A tryptophan, set in a loop beside a tyrosine, is the most distinctive residue of this site on the Cupin 2 domain-containing protein from Alteromonadales. Around it lie several acidic side chains and strands that carry a phenylalanine and a lysine. The binder is a nanobody of 112 residues, numbered sequentially along its chain. Every structure and every effect on binding described here is computed, not measured.

Target sequence: MKVNNLFNPLPTLGDDEHFQTLLKNENVHIERIVSLGHSTADGQWYDQVQDEWVVLLTGAATLAFAEGKTVDMKAGDHIHLPAGCKHKVASTTEKEHSVWLAVHFPPST

Starting nanobody: EVQLVESGGGLVQAGGSLRLSCVASGIKVIYYRLAWYRQPPGNERDWVATIFSNVTKYADSVKGRFTVSRDNAKNTLYLQMNSLEPEDTATYYCWDQWNEIWGQGTLVTVSS

Structure prediction before any mutation:
């Protein structure tokens, strides 16, 4: 087994954020997301069928919700985005990489 | 096991349109981050478009001309290609980012 680091190496970023699967099985999908000034395109919203728990490990970001609320996130902040919760990434900082750890899992019934 | 099977490629005149299909098995397309890539003759694969949830993203070279979508009931990913140019000539691949699985590809040739 090999020890890996979420902050090294960081990917070369272009027009889009970088997504990397870290772990996946029948019940959970864990990924690293790296952004540098990226945001969700105007008029689009994530509307996911699974739950997501996500933590911002470095950088800064603002999430927006369809009902109009926004949430500012800084390093160490985490949030649960239930299935069906419409959201988007309104902004990420251009000053440094924003490194996210996202966990996707089935909603509770 | 996960399989992705592309179809709908062919020969089309410049300015024309074509719709590609990618039928998935072993996954449900609604849960996955899926993408289209293309490989022009003699070149590396280039990213074209991604869909996850209701969010779509496009390479600058195809914005406004190509649309990615899915049909969850048919478990199928689509790429609608409009205003095709000779530069769009390539083998088009469907890609499942989470499982890191490619389809076999479908050839699109755009004649002048």

At the outset, the nanobody's CDR2 lies along the target loop from Q44 to Q48 and reaches the acidic pair D16 and E17. In CDR1, R33 forms a salt bridge with target E31, while CDR3 rests on target K24, H29 and H104. Each step applies one or two swaps to the best design so far and is compared with it.

What happens when CDR1 takes two acids, Y31->D + Y32->E? Predicted binding is about unchanged, and neither swap is kept. Binder Y31 rests against target V49 and Q50, whereas the shorter aspartate reaches only V49. Position 32 has no lasting contact as either residue, so neither ring seems essential at this stage.

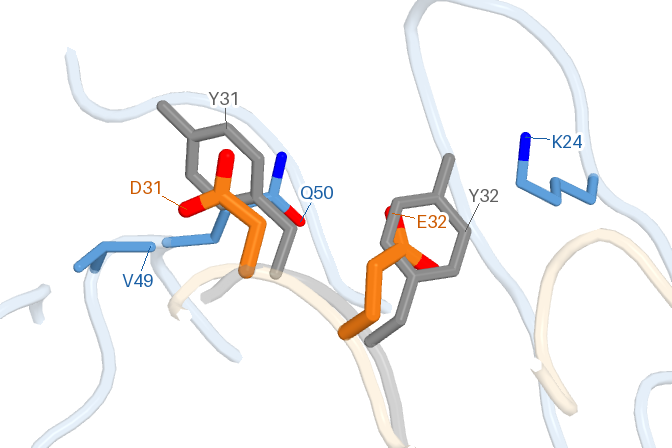
Y31->D + Y32->E near target K24, V49 and Q50, with old side chains gray, new ones orange and target residues blue. In every panel, a dashed line is a polar contact in that particular model; the description keeps to bonds found in a majority of the models.

How does CDR2 respond to V55->F + K57->Y? The step is predicted to impair binding severely and is discarded. Binder V55 nestles against target T40, W45 and Y46, and K57 forms salt bridges with target D16 and E17. The variant cannot be placed reliably, so its contacts are unknown. Crowding at 55, loss of charge at 57, or both could be responsible.

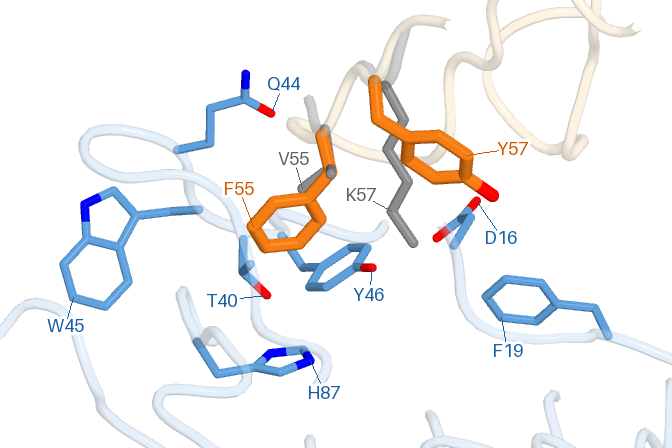
V55->F + K57->Y laid onto the earlier design's pose, near target D16, T40, W45 and Y46.

What comes of S53->Y in CDR2 + Q97->A in CDR3? Together they are predicted to impair binding, and both are dropped. Binder S53 lies against target Y46 and Q48 and hydrogen-bonds to the backbone of D47. Tyrosine gives up that bond and sits against Q48 and V49. Position 97 only grazes the target either way. Binder W98 gains a backbone hydrogen bond to target T21, which apparently does not compensate.

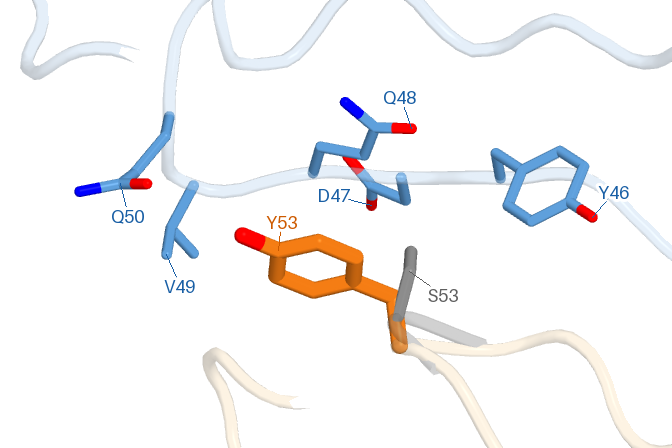
S53->Y beside target Y46, D47, Q48 and V49.

And I30->V in CDR1 + N54->P in CDR2? This pair is predicted to impair binding sharply and is set aside. Beforehand, binder I30 leans on target V49, and N54 just brushes Q44, W45 and D47. Afterward, no dependable pose emerges. Proline restricts the backbone and might distort CDR2, but the shortened side chain at 30 could also contribute.

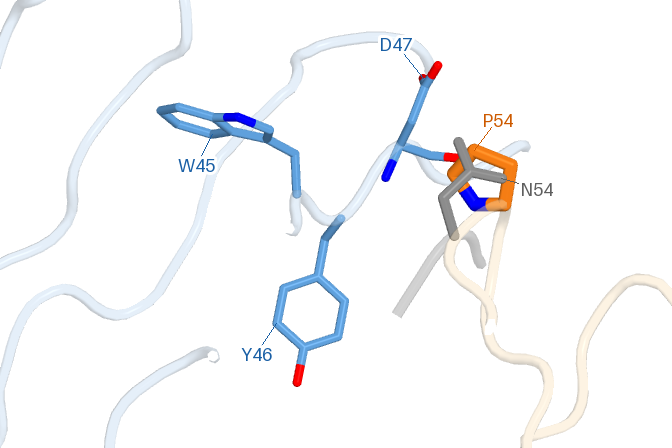
N54->P beside target W45, Y46 and D47.

Where does R33->K + V55->H lead? It is predicted to impair binding greatly, so the starting design stays. Binder R33 in CDR1 lies on target F19 while pairing with E31. Lysine keeps the charge but has less reach, and histidine puts a polar ring where valine meets target W45 and Y46. With no trustworthy model of the complex, neither swap can be singled out.

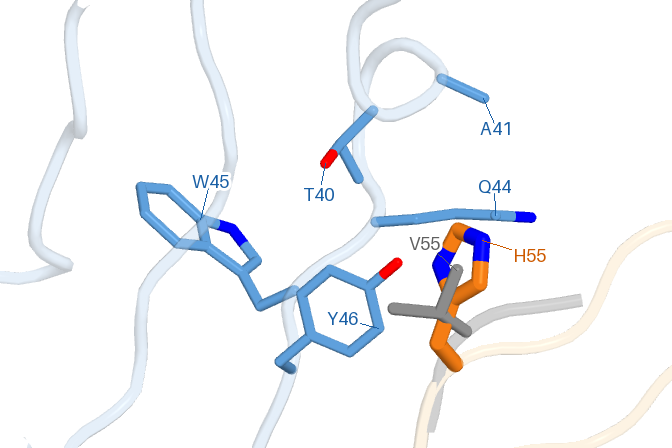
V55->H among target T40, Q44, W45 and Y46.

What does N54->F do by itself? It is predicted to impair binding and is not adopted. The CDR2 asparagine hardly meets the target, whereas the phenylalanine ring lies against target D47, and binder Q97 gains a backbone hydrogen bond to target T21. These added contacts do not explain the decline.

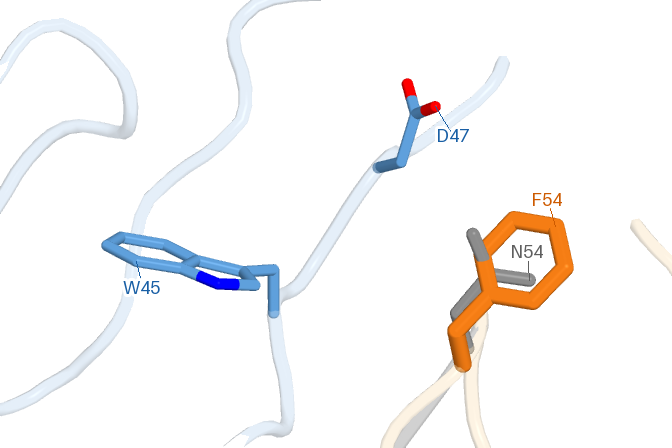
N54->F next to target W45 and D47.

How does Y31->T fare in CDR1? The swap is predicted to improve binding, and this becomes the best design so far. Threonine touches target V49 and Q50 just as tyrosine does, and binder W98 gains a backbone hydrogen bond to target T21. A compact side chain may cover this patch while letting the nanobody settle a little differently.

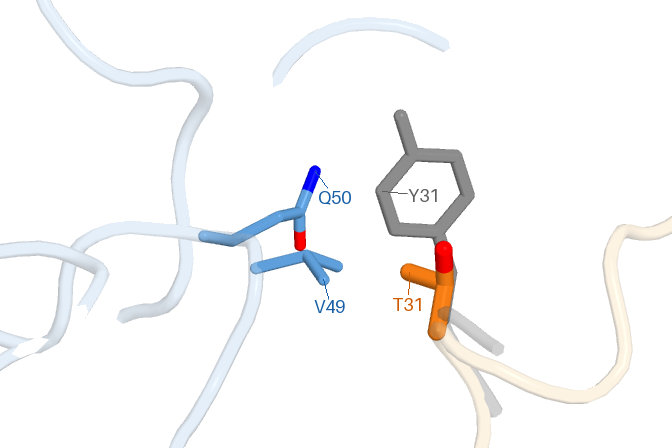
Y31->T against target V49 and Q50.

What follows from T50->R + F52->Y, both in CDR2? The step is predicted to improve binding, and both swaps carry forward. Binder T50 has no regular contact, but arginine reaches target F19 and forms salt bridges with D16 and E17, as binder K57 loses its own bridges to them. Binder Y52 keeps the ring contacts with target Y46 and Q48, leaves H104 and adds a hydrogen bond to Q48. Both suit their surroundings chemically, and their shares of the gain cannot be separated.

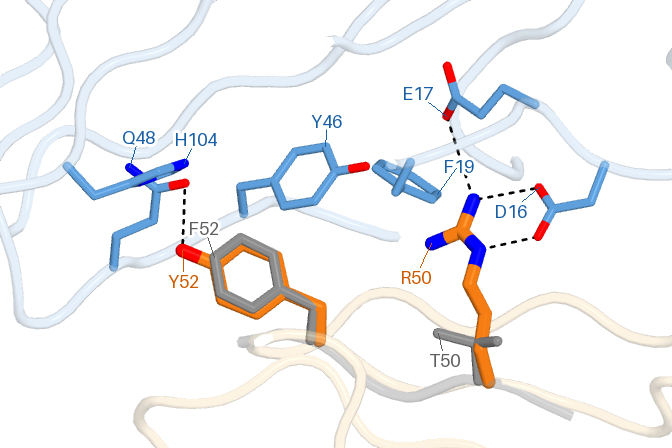
T50->R + F52->Y with target D16, E17, F19, Y46 and Q48.

What is the effect of T31->R + S53->T? These swaps are predicted to impair binding and are left behind. Binder R31 touches target V49 but not Q50. Binder T53 loses serine's hydrogen bond to the target D47 backbone and only skims Y46. Although binder N54 gains bonds to the target backbone, Y52 loses its contact with target Y46 and its bond to Q48. The extra methyl at 53 may be enough to shift the loop.

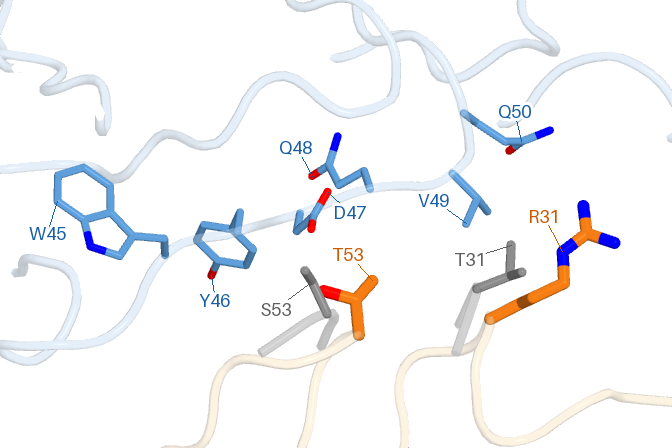
T31->R + S53->T along the target stretch from W45 to Q50.

How about R50->M + V55->F in CDR2? The combination is predicted to impair binding heavily and is rejected. Methionine cannot replace the salt bridges from binder R50 to target D16 and E17, and phenylalanine needs more room than valine beside target W45. The variant has no convincing placement, so either explanation remains an inference.

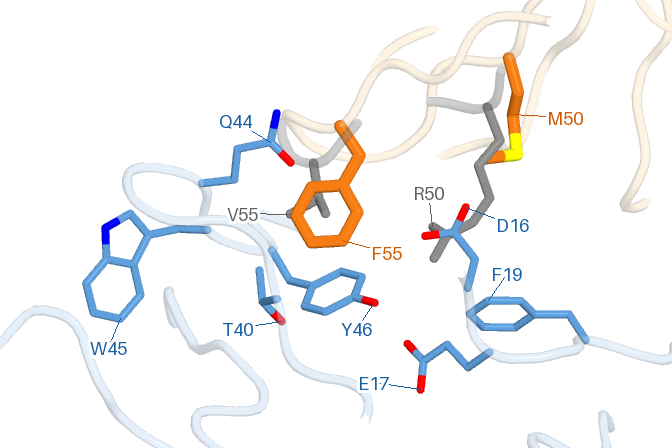
R50->M + V55->F near target D16, E17, W45 and Y46.

What about R50->Y in CDR2 + N99->F in CDR3? Again the step is predicted to impair binding badly, and it is not kept. Binder R50 pairs with the target's acids and N99 rests on target K24, but the aromatic replacements yield no reliable pose. Removing R50 is common to this step and the previous one, which suggests that its charge matters without isolating it.

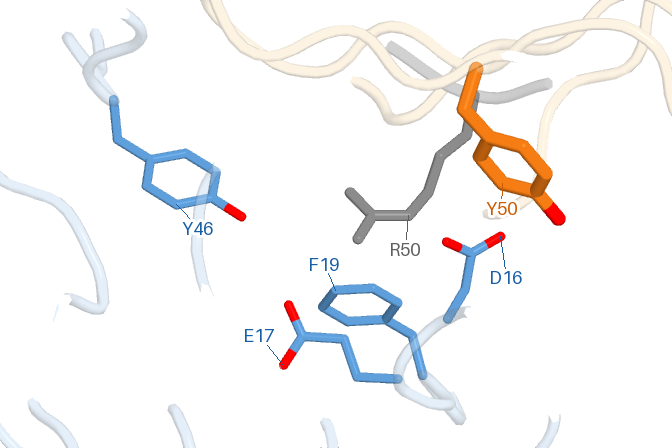
R50->Y facing target D16, E17, F19 and Y46.

How does the design take K57->R in CDR2 + N99->D in CDR3? The pair is predicted to improve binding, giving a new best design so far. Binder K57 touches target D16 and hydrogen-bonds to the S39 backbone. Arginine keeps both contacts, adding a salt bridge with D16 and a bond to the D15 backbone. Binder D99 turns a simple contact with target K24 into a salt bridge, and binder Y32 now hydrogen-bonds to that lysine too. Matching charges at both spots plausibly accounts for the gain.

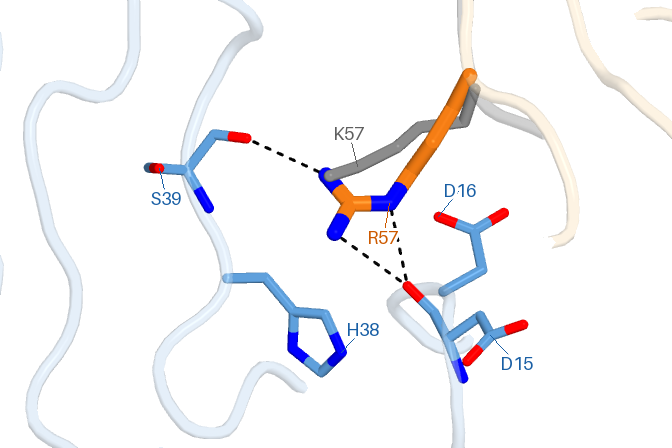
K57->R near target D15, D16, H38 and S39.

What does R57->H change? On its own it is predicted to impair binding, so arginine stays. Histidine retains the hydrogen bond to the target S39 backbone but loses the bond to D15 and all contact with D16. Shorter and mostly uncharged, it seems a poorer match for this acidic loop.

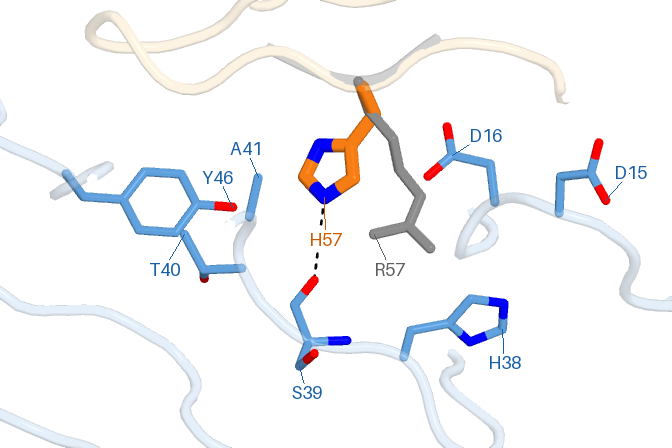
R57->H near target D15, D16 and S39.

What results from N54->G in CDR2 + W98->F in CDR3? Predicted binding holds about level, and the best design so far stands. Binder position 54 stays at the margin of the interface. Binder F98 keeps tryptophan's contacts with target K24 and H29 and its backbone bond to T21, losing only H104. Binder S53 trades contact with target Y46 for more bonds to the target backbone. The smaller ring appears adequate in this pairing.

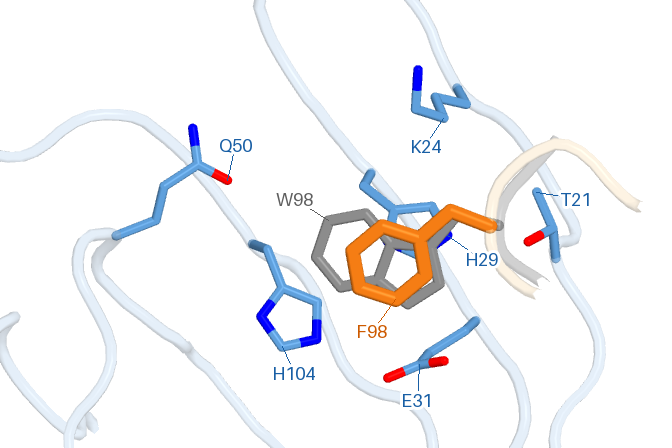
W98->F among target T21, K24, H29 and H104.

Where do N54->I + D99->R leave the design? They are predicted to impair binding by a wide margin and are dropped. Binder I54 scarcely reaches the target. Binder R99 still touches target K24, but a like charge replaces the salt bridge. Binder Y32 also loses K24, and Y52 loses its bond to target Q48. Repulsion at the lysine is the likelier cause, though it is not tested alone.

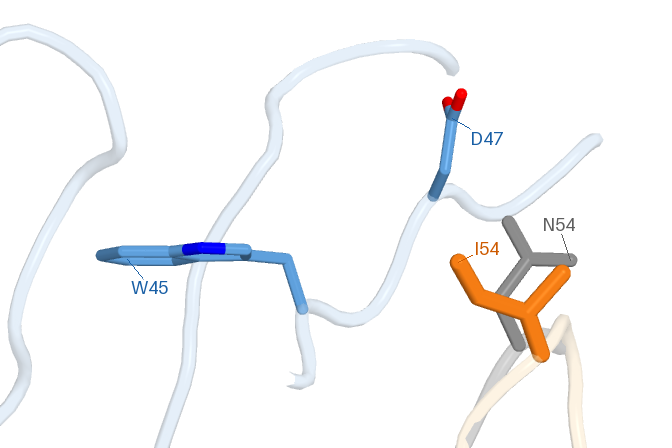
N54->I beside target W45 and D47.

What happens with K28->D in CDR1 + N54->F in CDR2? This step is predicted to improve binding, and both swaps are kept. Binder position 28 makes no persistent contact before or after. Binder F54 again lies on target D47, while W98 loses target H104. The contacts do not explain the gain. Since N54->F alone is unfavorable in the starting design, the difference may come from the charge reversal at 28 or from the swaps adopted in between.

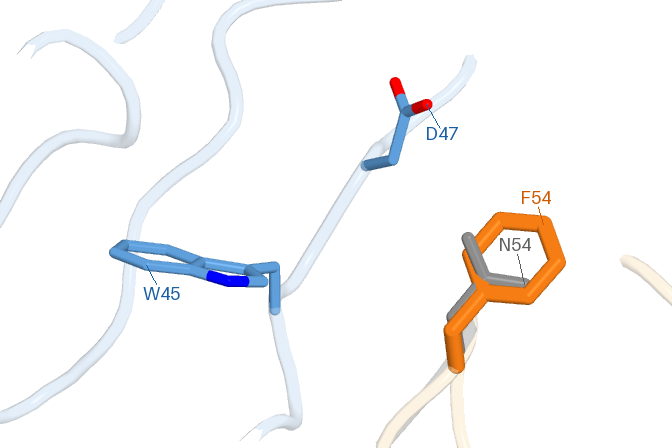
N54->F with target W45 and D47.

How do Y32->D in CDR1 + S53->I in CDR2 turn out? They are predicted to impair binding strongly, and neither is retained. Binder Y32 by now touches and hydrogen-bonds to target K24, which aspartate fails to engage despite its opposite charge. Binder I53 rests on target Q48, giving up Y46 and the D47 backbone bond. Binder Y52 loses its bond to target Q48, and W98 its contact with K24, so both ends of the interface appear to loosen.

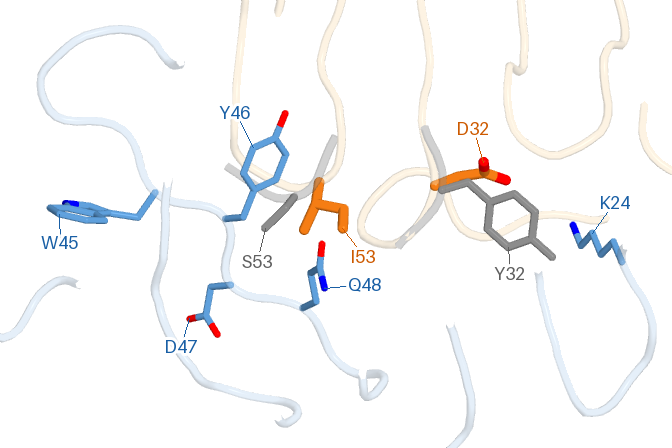
Y32->D + S53->I with target K24, Y46, D47 and Q48.

Which design comes out best overall? It carries K28->D + Y31->T + T50->R + F52->Y + N54->F + K57->R + N99->D. Its modelled interface is confident, and it is predicted to bind far better than the start.

Final nanobody: EVQLVESGGGLVQAGGSLRLSCVASGIDVITYRLAWYRQPPGNERDWVARIYSFVTRYADSVKGRFTVSRDNAKNTLYLQMNSLEPEDTATYYCWDQWDEIWGQGTLVTVSS

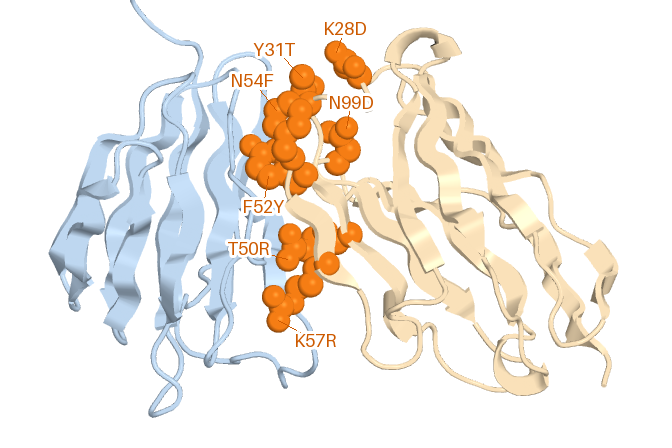
The whole final complex, with the target pale blue, the binder pale orange and side chains that differ from the start as orange spheres.

So what does this target want from a binder? The predictions favor matched charges: arginines at binder positions 50 and 57 for the target's D15 to E17 loop, R33 for target E31, and aspartate at 99 for target K24, supported by binder Y32. Along the target's Q44 to Q48 loop, they favor a hydrogen-bonding tyrosine at 52, a small serine at 53 and a compact valine at 55, with binder T56 bonded to target Q44. Threonine suits position 31 beside target V49, and either aromatic ring tried at 98 covers target H29. The value of phenylalanine at 54 depends on the rest of the design.

The predictions argue against histidine at 57, uncharged residues replacing R50, a positive charge at 99, larger side chains at 53, proline at 54 and rings at 55. Only the first of these is tested alone, so the others are cautions drawn from paired swaps.